Scientist: An aspartate in an acidic loop stands out on this target, a DUF2190 family protein from Pseudovibrio. How does the starting nanobody meet it?

The target sequence is: MAQNYIKSGERVTVVAGTGGAQSGKFYAVGAMSGISQTSAEEGDEYELDTTGGVYEYGKTGAQVWEQGVKLYYDEDTDTMTTTATDNTYAGVAEQPASVDATIGRIMLLRSF

The starting binder is: QVQLQESGGGLVQAGGSLRLSCAASGNTSSIAYVGWYRQAPGKEREFVAGITRKRTYYADSVKGRFTISRDNAKNTVYLQMNSLKPEDTAVYYCAAMLKGEYYYYWGQGTQVTVSS

Colleague: That is target D76, which forms salt bridges with R53 and K54 in the binder's CDR2. Binder CDR3 reaches the same loop and extends to target T102, while CDR1 lies against target T60, G61 and T77. Numbering is sequential along each chain, not by an antibody scheme. Every structure and outcome here comes from computation, not from an assay.

Scientist: What is your best estimate: do the binder mutations Y57T and Y102T strengthen, weaken or preserve binding?

Colleague: They weaken it greatly, by this estimate. In CDR2, binder Y57 rests on target A62. In CDR3, Y102 lies against target G58, T102 and I103 and hydrogen-bonds to K25 and D78. With threonines there is no reliable placement of the binder. They probably lack the reach, though neither can be blamed alone.

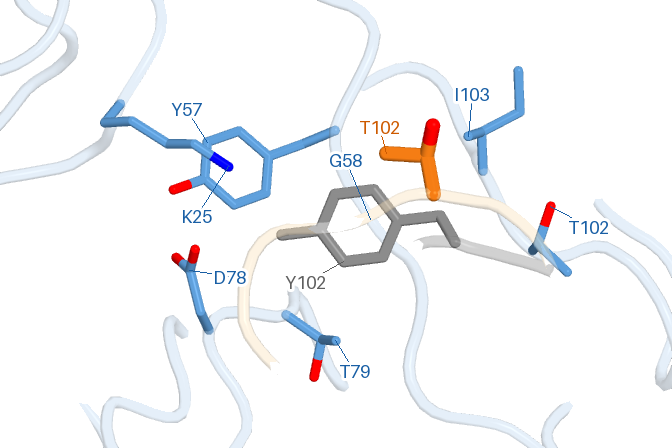
Y102T near target K25, D78 and I103, with the old side chain gray, the new one orange and target residues blue. Throughout, dashed lines are the polar contacts of just the one model drawn; the discussion ignores those that don't recur across predictions.

Scientist: Does Y104D make the binder stickier?

Colleague: No, it is predicted to be far less sticky. This CDR3 tyrosine touches target T102 and hydrogen-bonds to the G61 backbone, while the aspartate design has no dependable pose. Losing the ring and placing a negative charge near target D100 may both hurt.

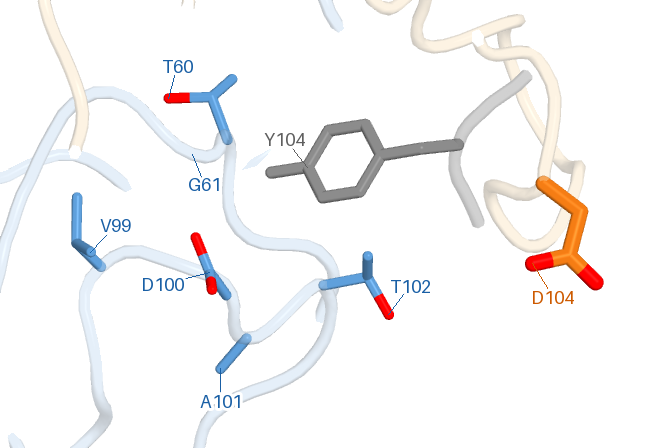
Y104D laid onto the earlier design's pose, near target G61, D100 and T102.

Scientist: In your view, does T52A make it stick better?

Colleague: No, it makes predicted binding much worse. T52 in CDR2 sits against target T77, and with alanine the binder's position becomes uncertain. That modest contact hardly explains so large a loss.

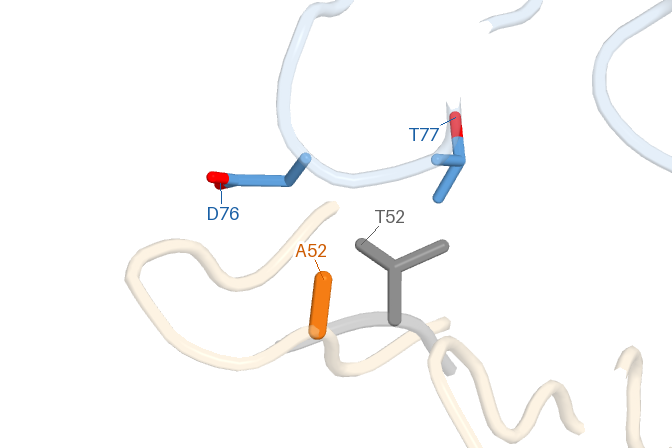
T52A beside target D76 and T77.

Scientist: Would R55G with Y104F strengthen, weaken or preserve binding?

Colleague: Weaken it, by this estimate. R55 in CDR2 touches target T83 and bonds to the T85 backbone, whereas glycine makes no lasting contact. F104 lies against target D100 and T102 but lacks the bond to G61. Binder K54 gains bonds to target D86 and N87, while binder T52 leaves T77. The mutations' shares cannot be separated.

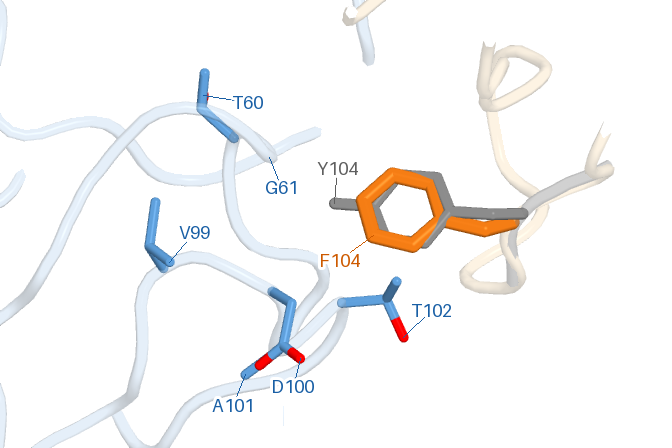
Y104F near target G61, D100 and T102.

Scientist: Do R55H and K99T make it stickier?

Colleague: No, less sticky, as modelled. H55 keeps the bond to target T85 but loses T83. K99 in CDR3 bonds to the target E75 backbone and lies along T77 and D78, whereas threonine only grazes D76. A long, positive side chain probably suits that acidic loop better.

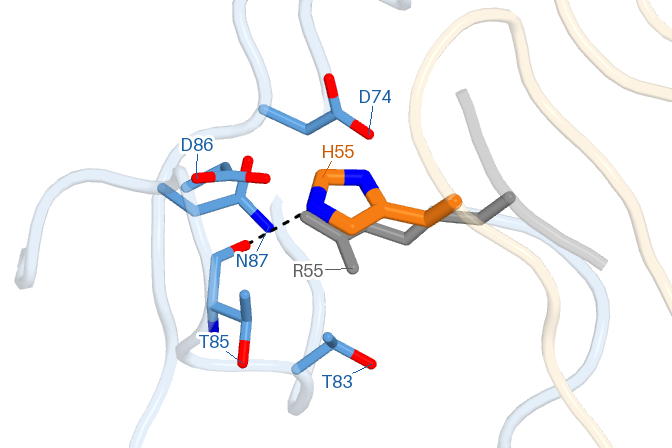
R55H near target T83 and T85.

Scientist: Does Y104P help it stick?

Colleague: No, predicted binding is much worse. The tyrosine's contacts with target G61 and T102 give way to an uncertain pose. Proline has little reach and restricts the backbone, and either could matter. The starting design is still the incumbent.

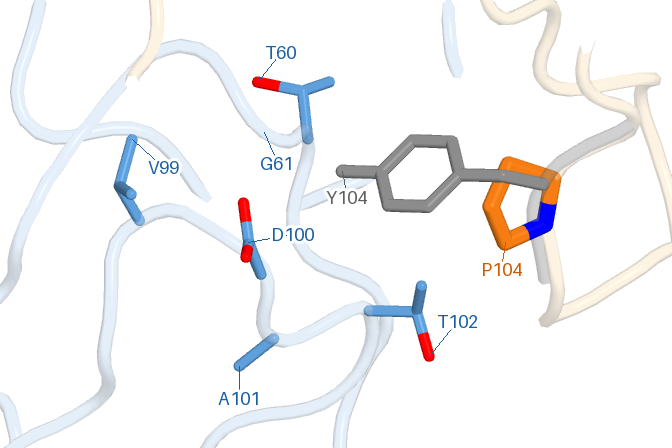
Y104P laid onto the earlier design's pose, near target G61 and T102.

Scientist: What is your estimate for Y33T?

Colleague: It weakens predicted binding sharply. Y33 in CDR1 covers target T60 and G61, and the threonine design finds no convincing fit. Glycine leaves its backbone exposed, which a broad ring can plausibly cover better than a short, branched side chain.

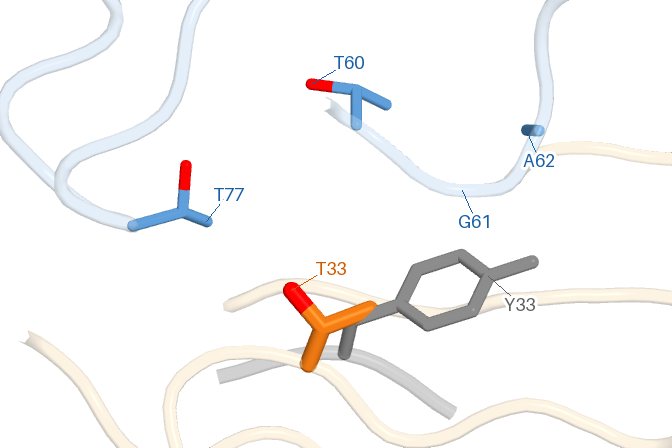
Y33T beside target T60, G61 and A62.

Scientist: Is the binder stickier with Y102W and Y104K?

Colleague: Yes, stickier by prediction, and this design becomes the incumbent. W102 gives up hydrogen bonds to target K25 and D78 but spreads over target E56, Y57, G58 and I103, keeping its backbone bond to T102. K104 trades the bond to target G61 for a salt bridge and a backbone bond with D100. The wider ring, the charge pairing or both could be responsible.

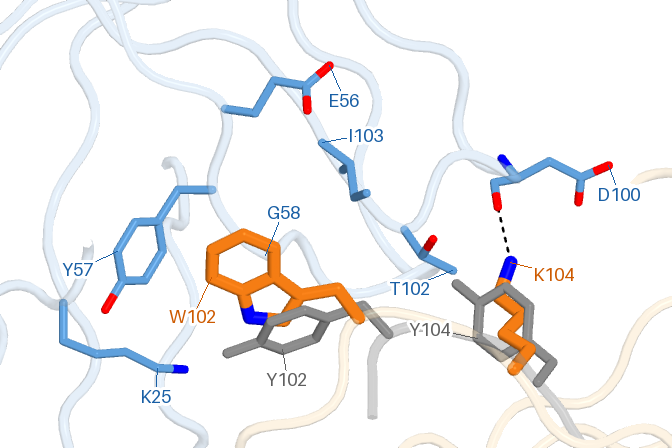
Y102W and Y104K among target Y57, G58, D100 and I103.

Scientist: Does adding T52Y and R53K make it stick better?

Colleague: Yes, that improves predicted binding, and both carry forward. Where threonine touched target T77, Y52 reaches T60, D74 and T81, hydrogen-bonding to D74 and T81. K53 keeps the salt bridge to target D76 and adds D74. Elsewhere, binder Y57 and G100 gain bonds to target Q63 and T77 respectively, while binder Y37 and R55 lose theirs to G61 and T85. The pair seems to fit this polar, acidic patch more fully.

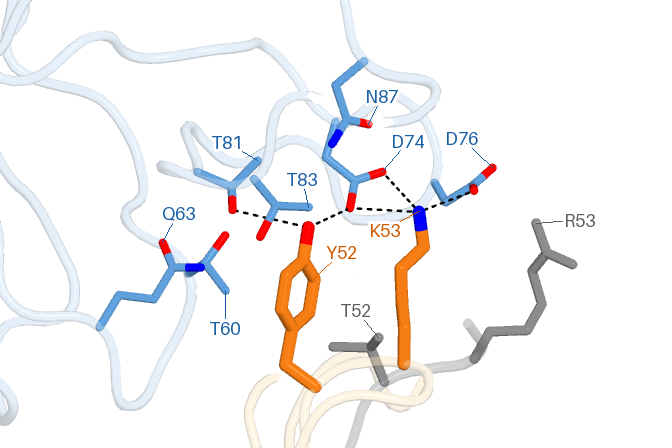
T52Y and R53K near target D74, D76 and T81.

Scientist: Do K53Y and K104N strengthen, weaken or preserve binding?

Colleague: They weaken it greatly, by this estimate. In the incumbent, K53 pairs with target D74 and D76, and K104 meets T102 and the D100 backbone. The new design cannot be placed reliably. Removing positive charges beside acidic residues is a plausible cause.

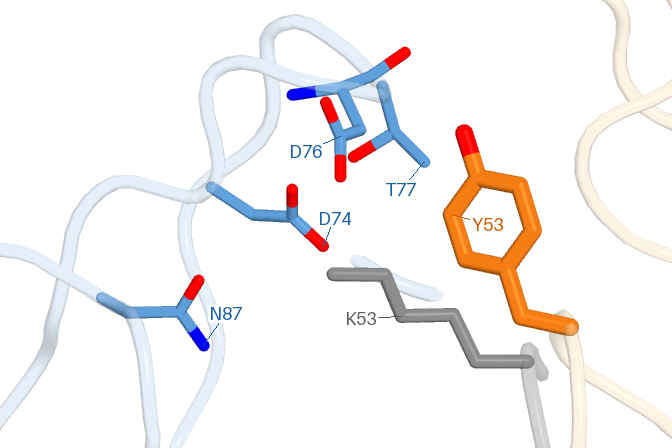
K53Y beside target D74 and D76.

Scientist: Do Y33S and Y57Q make it stickier?

Colleague: No, far less sticky, as computed. Binder Y33 now covers target G61 and A62, and binder Y57 rests on A62 and bonds to Q63. Their replacements only brush that loop, and binder Y52 loses its bond to target T81. This stretch appears to favor rings.

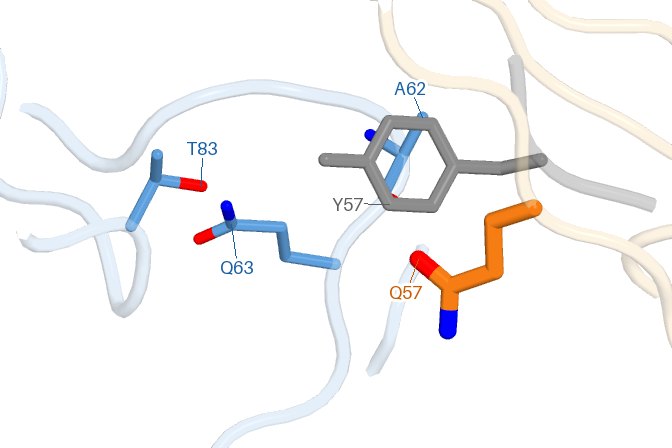
Y57Q near target A62 and Q63.

Scientist: Would you expect K104Y to make it stick better?

Colleague: Yes, it improves predicted binding and gives a new incumbent. The restored tyrosine keeps lysine's contacts with target T102 and the D100 backbone, and also lies against D100. Lysine's salt bridge is already absent from the preceding incumbent, so ring packing may be worth more here than charge. That hints that W102 drove the earlier paired gain.

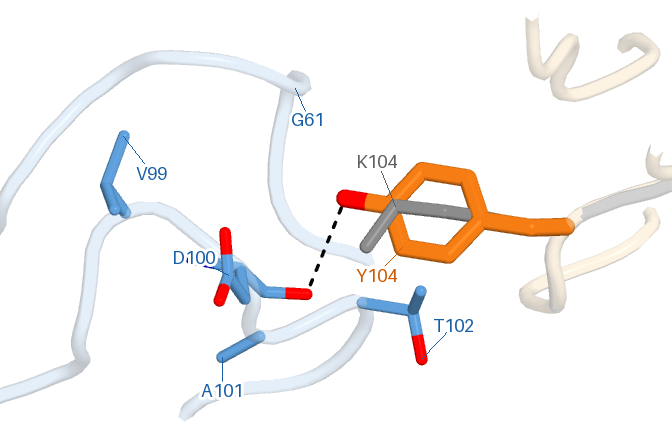
K104Y beside target D100 and T102.

Scientist: Which way do Y57S and M97H move binding?

Colleague: They weaken it severely, by this estimate. Binder Y57 meets target A62 and Q63, and M97 in CDR3 leans on target T102. With both replaced, no trustworthy pose emerges. Serine may be too small, or histidine too rigid to stand in for methionine.

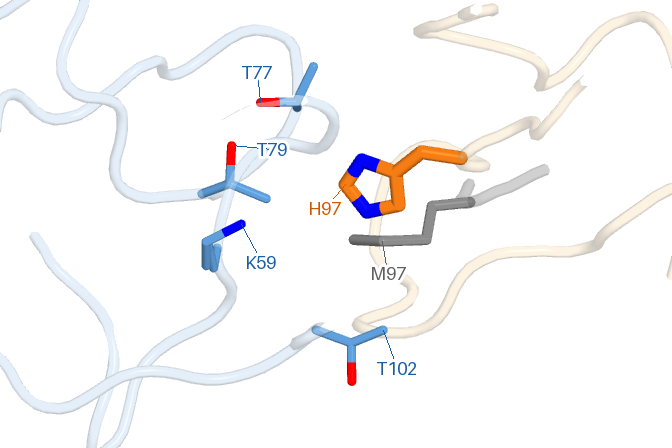
M97H near target T77, T79 and T102.

Scientist: Is it stickier with Y57F and K99R?

Colleague: No, it is predicted to be less sticky. F57 still rests on target A62 and Q63 but has no hydroxyl to bond with Q63. R99 keeps lysine's contacts, adding a bond to the target D76 backbone and contact with D78, while binder Y52 loses its bond to T81. The lost bonds may outweigh arginine's gains.

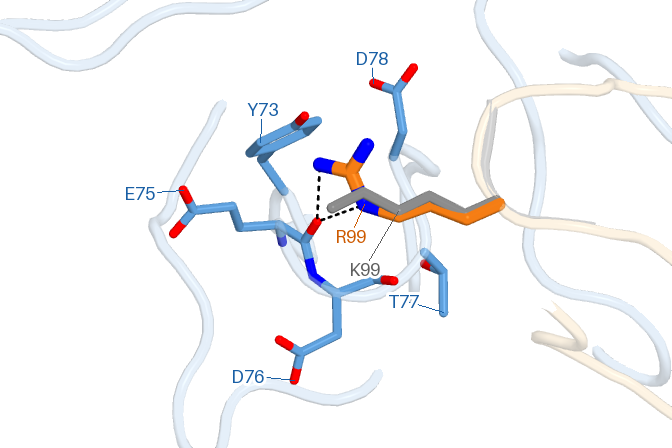
K99R along target E75, D76, T77 and D78.

Scientist: Does Y33M make it stick better?

Colleague: No, modelled binding is much worse. Methionine only skims target G61, where tyrosine covers G61 and A62. Binder Y57 also loses target Q63, and Y104 its bond to D100. With only one mutation involved, this suggests the tyrosine helps seat other interface residues.

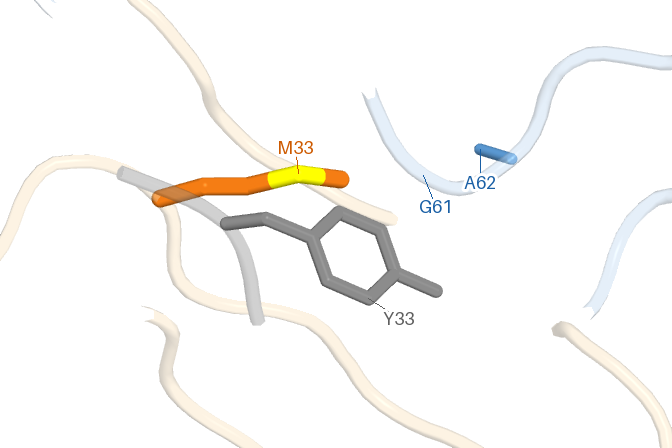
Y33M beside target G61 and A62.

Scientist: Would Y33H with G100K strengthen, weaken or preserve binding?

Colleague: Weaken it greatly, by this estimate. H33 keeps target G61 but loses A62. K100 in CDR3 retains glycine's backbone bond to target T77 and adds a bond to the E75 backbone, yet binder Y52, K53 and R55 all shed contacts. The smaller ring is a reasonable suspect, though replacing a flexible glycine could also cost.

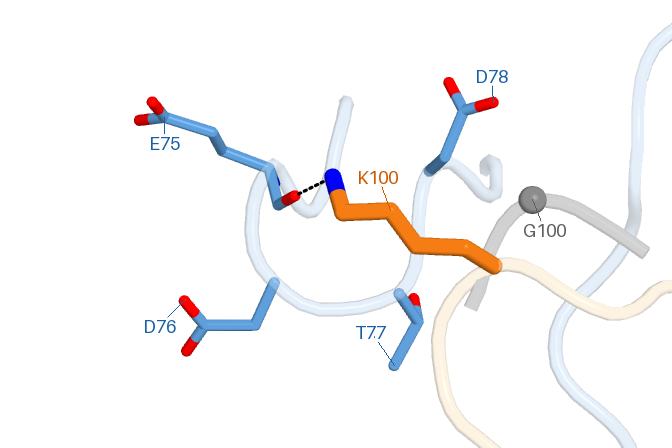
G100K near target E75 and T77.

Scientist: Do Y52H and Y104L make it stickier?

Colleague: No, far less sticky, by prediction. H52 still touches target T60 and T77 but loses D74 and T81, including the hydrogen bonds. L104 keeps target T102 and loses D100. Both replacements are shorter than tyrosine, so lost reach is a likely explanation.

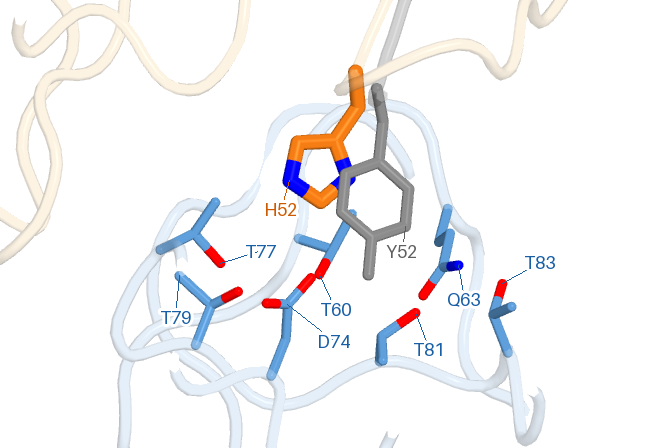
Y52H among target T60, D74, T77 and T81.

Scientist: Does Y104F by itself make it stick better?

Colleague: No, predicted binding stays roughly where it was, and the incumbent keeps tyrosine. Phenylalanine holds target T102 but loses the D100 contacts, so the hydroxyl looks dispensable. That casts suspicion on R55G in the earlier pairing, although the surrounding design differs.

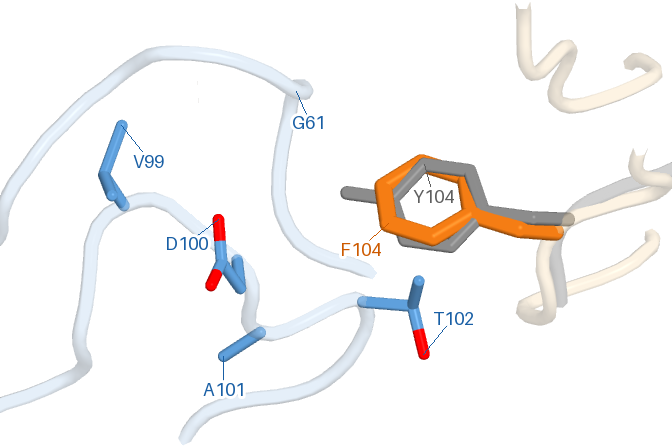
Y104F beside target D100 and T102.

Scientist: Does Y103F strengthen, weaken or preserve binding?

Colleague: It preserves it, by this estimate, and the incumbent stands. Either ring at this CDR3 position makes only glancing contact with target T102, so the hydroxyl probably has little to do at the interface.

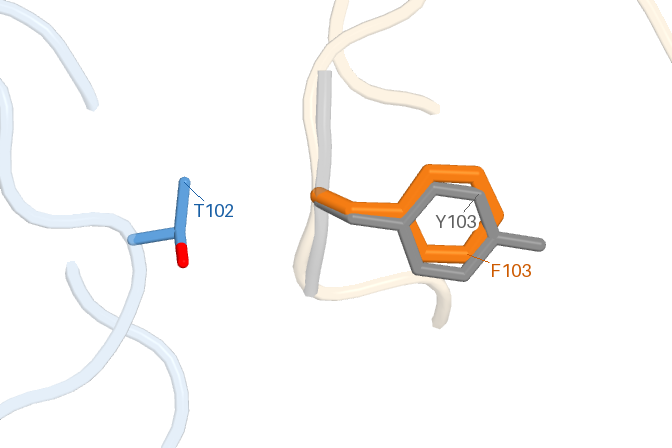
Y103F near target T102.

Scientist: Which design comes out best overall?

Colleague: The one carrying T52Y, R53K and Y102W, with position 104 back at tyrosine. It is predicted to bind far better than the start, with a confidently modelled interface.

Its sequence is: QVQLQESGGGLVQAGGSLRLSCAASGNTSSIAYVGWYRQAPGKEREFVAGIYKKRTYYADSVKGRFTISRDNAKNTVYLQMNSLKPEDTAVYYCAAMLKGEWYYYWGQGTQVTVSS

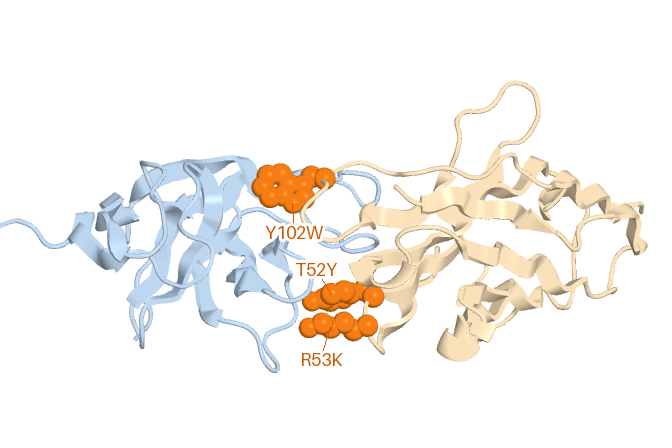
The whole final complex, with the target pale blue, the binder pale orange and side chains that differ from the start as orange spheres.

Scientist: So what does this target want from a binder?

Colleague: The predictions favor positive side chains at the target's acidic stretch from D74 to D78. Binder K53 pairs with D74 and D76, K99 reaches the E75 backbone, and G100 bonds to T77 through its own backbone. Beside them, binder Y52 supplies a long ring that can hydrogen-bond to target D74 and T81.

Elsewhere they favor aromatic residues: binder Y33 and Y57 over the target loop from G61 to Q63, W102 against target Y57, G58 and I103, and tyrosine or phenylalanine at 104 against target T102. The evidence is most direct at binder positions 33 and 104, since Y52, K53, Y57, K99 and W102 are judged only through paired mutations.

The predictions argue against replacing binder Y33, even with methionine, against shrinking positions 52, 57 or 102, and against aspartate or proline at 104. Designs that remove the positive charge at 53, 55 or 99 also fare worse, though always alongside another mutation. The hydroxyl at either 103 or 104 appears optional.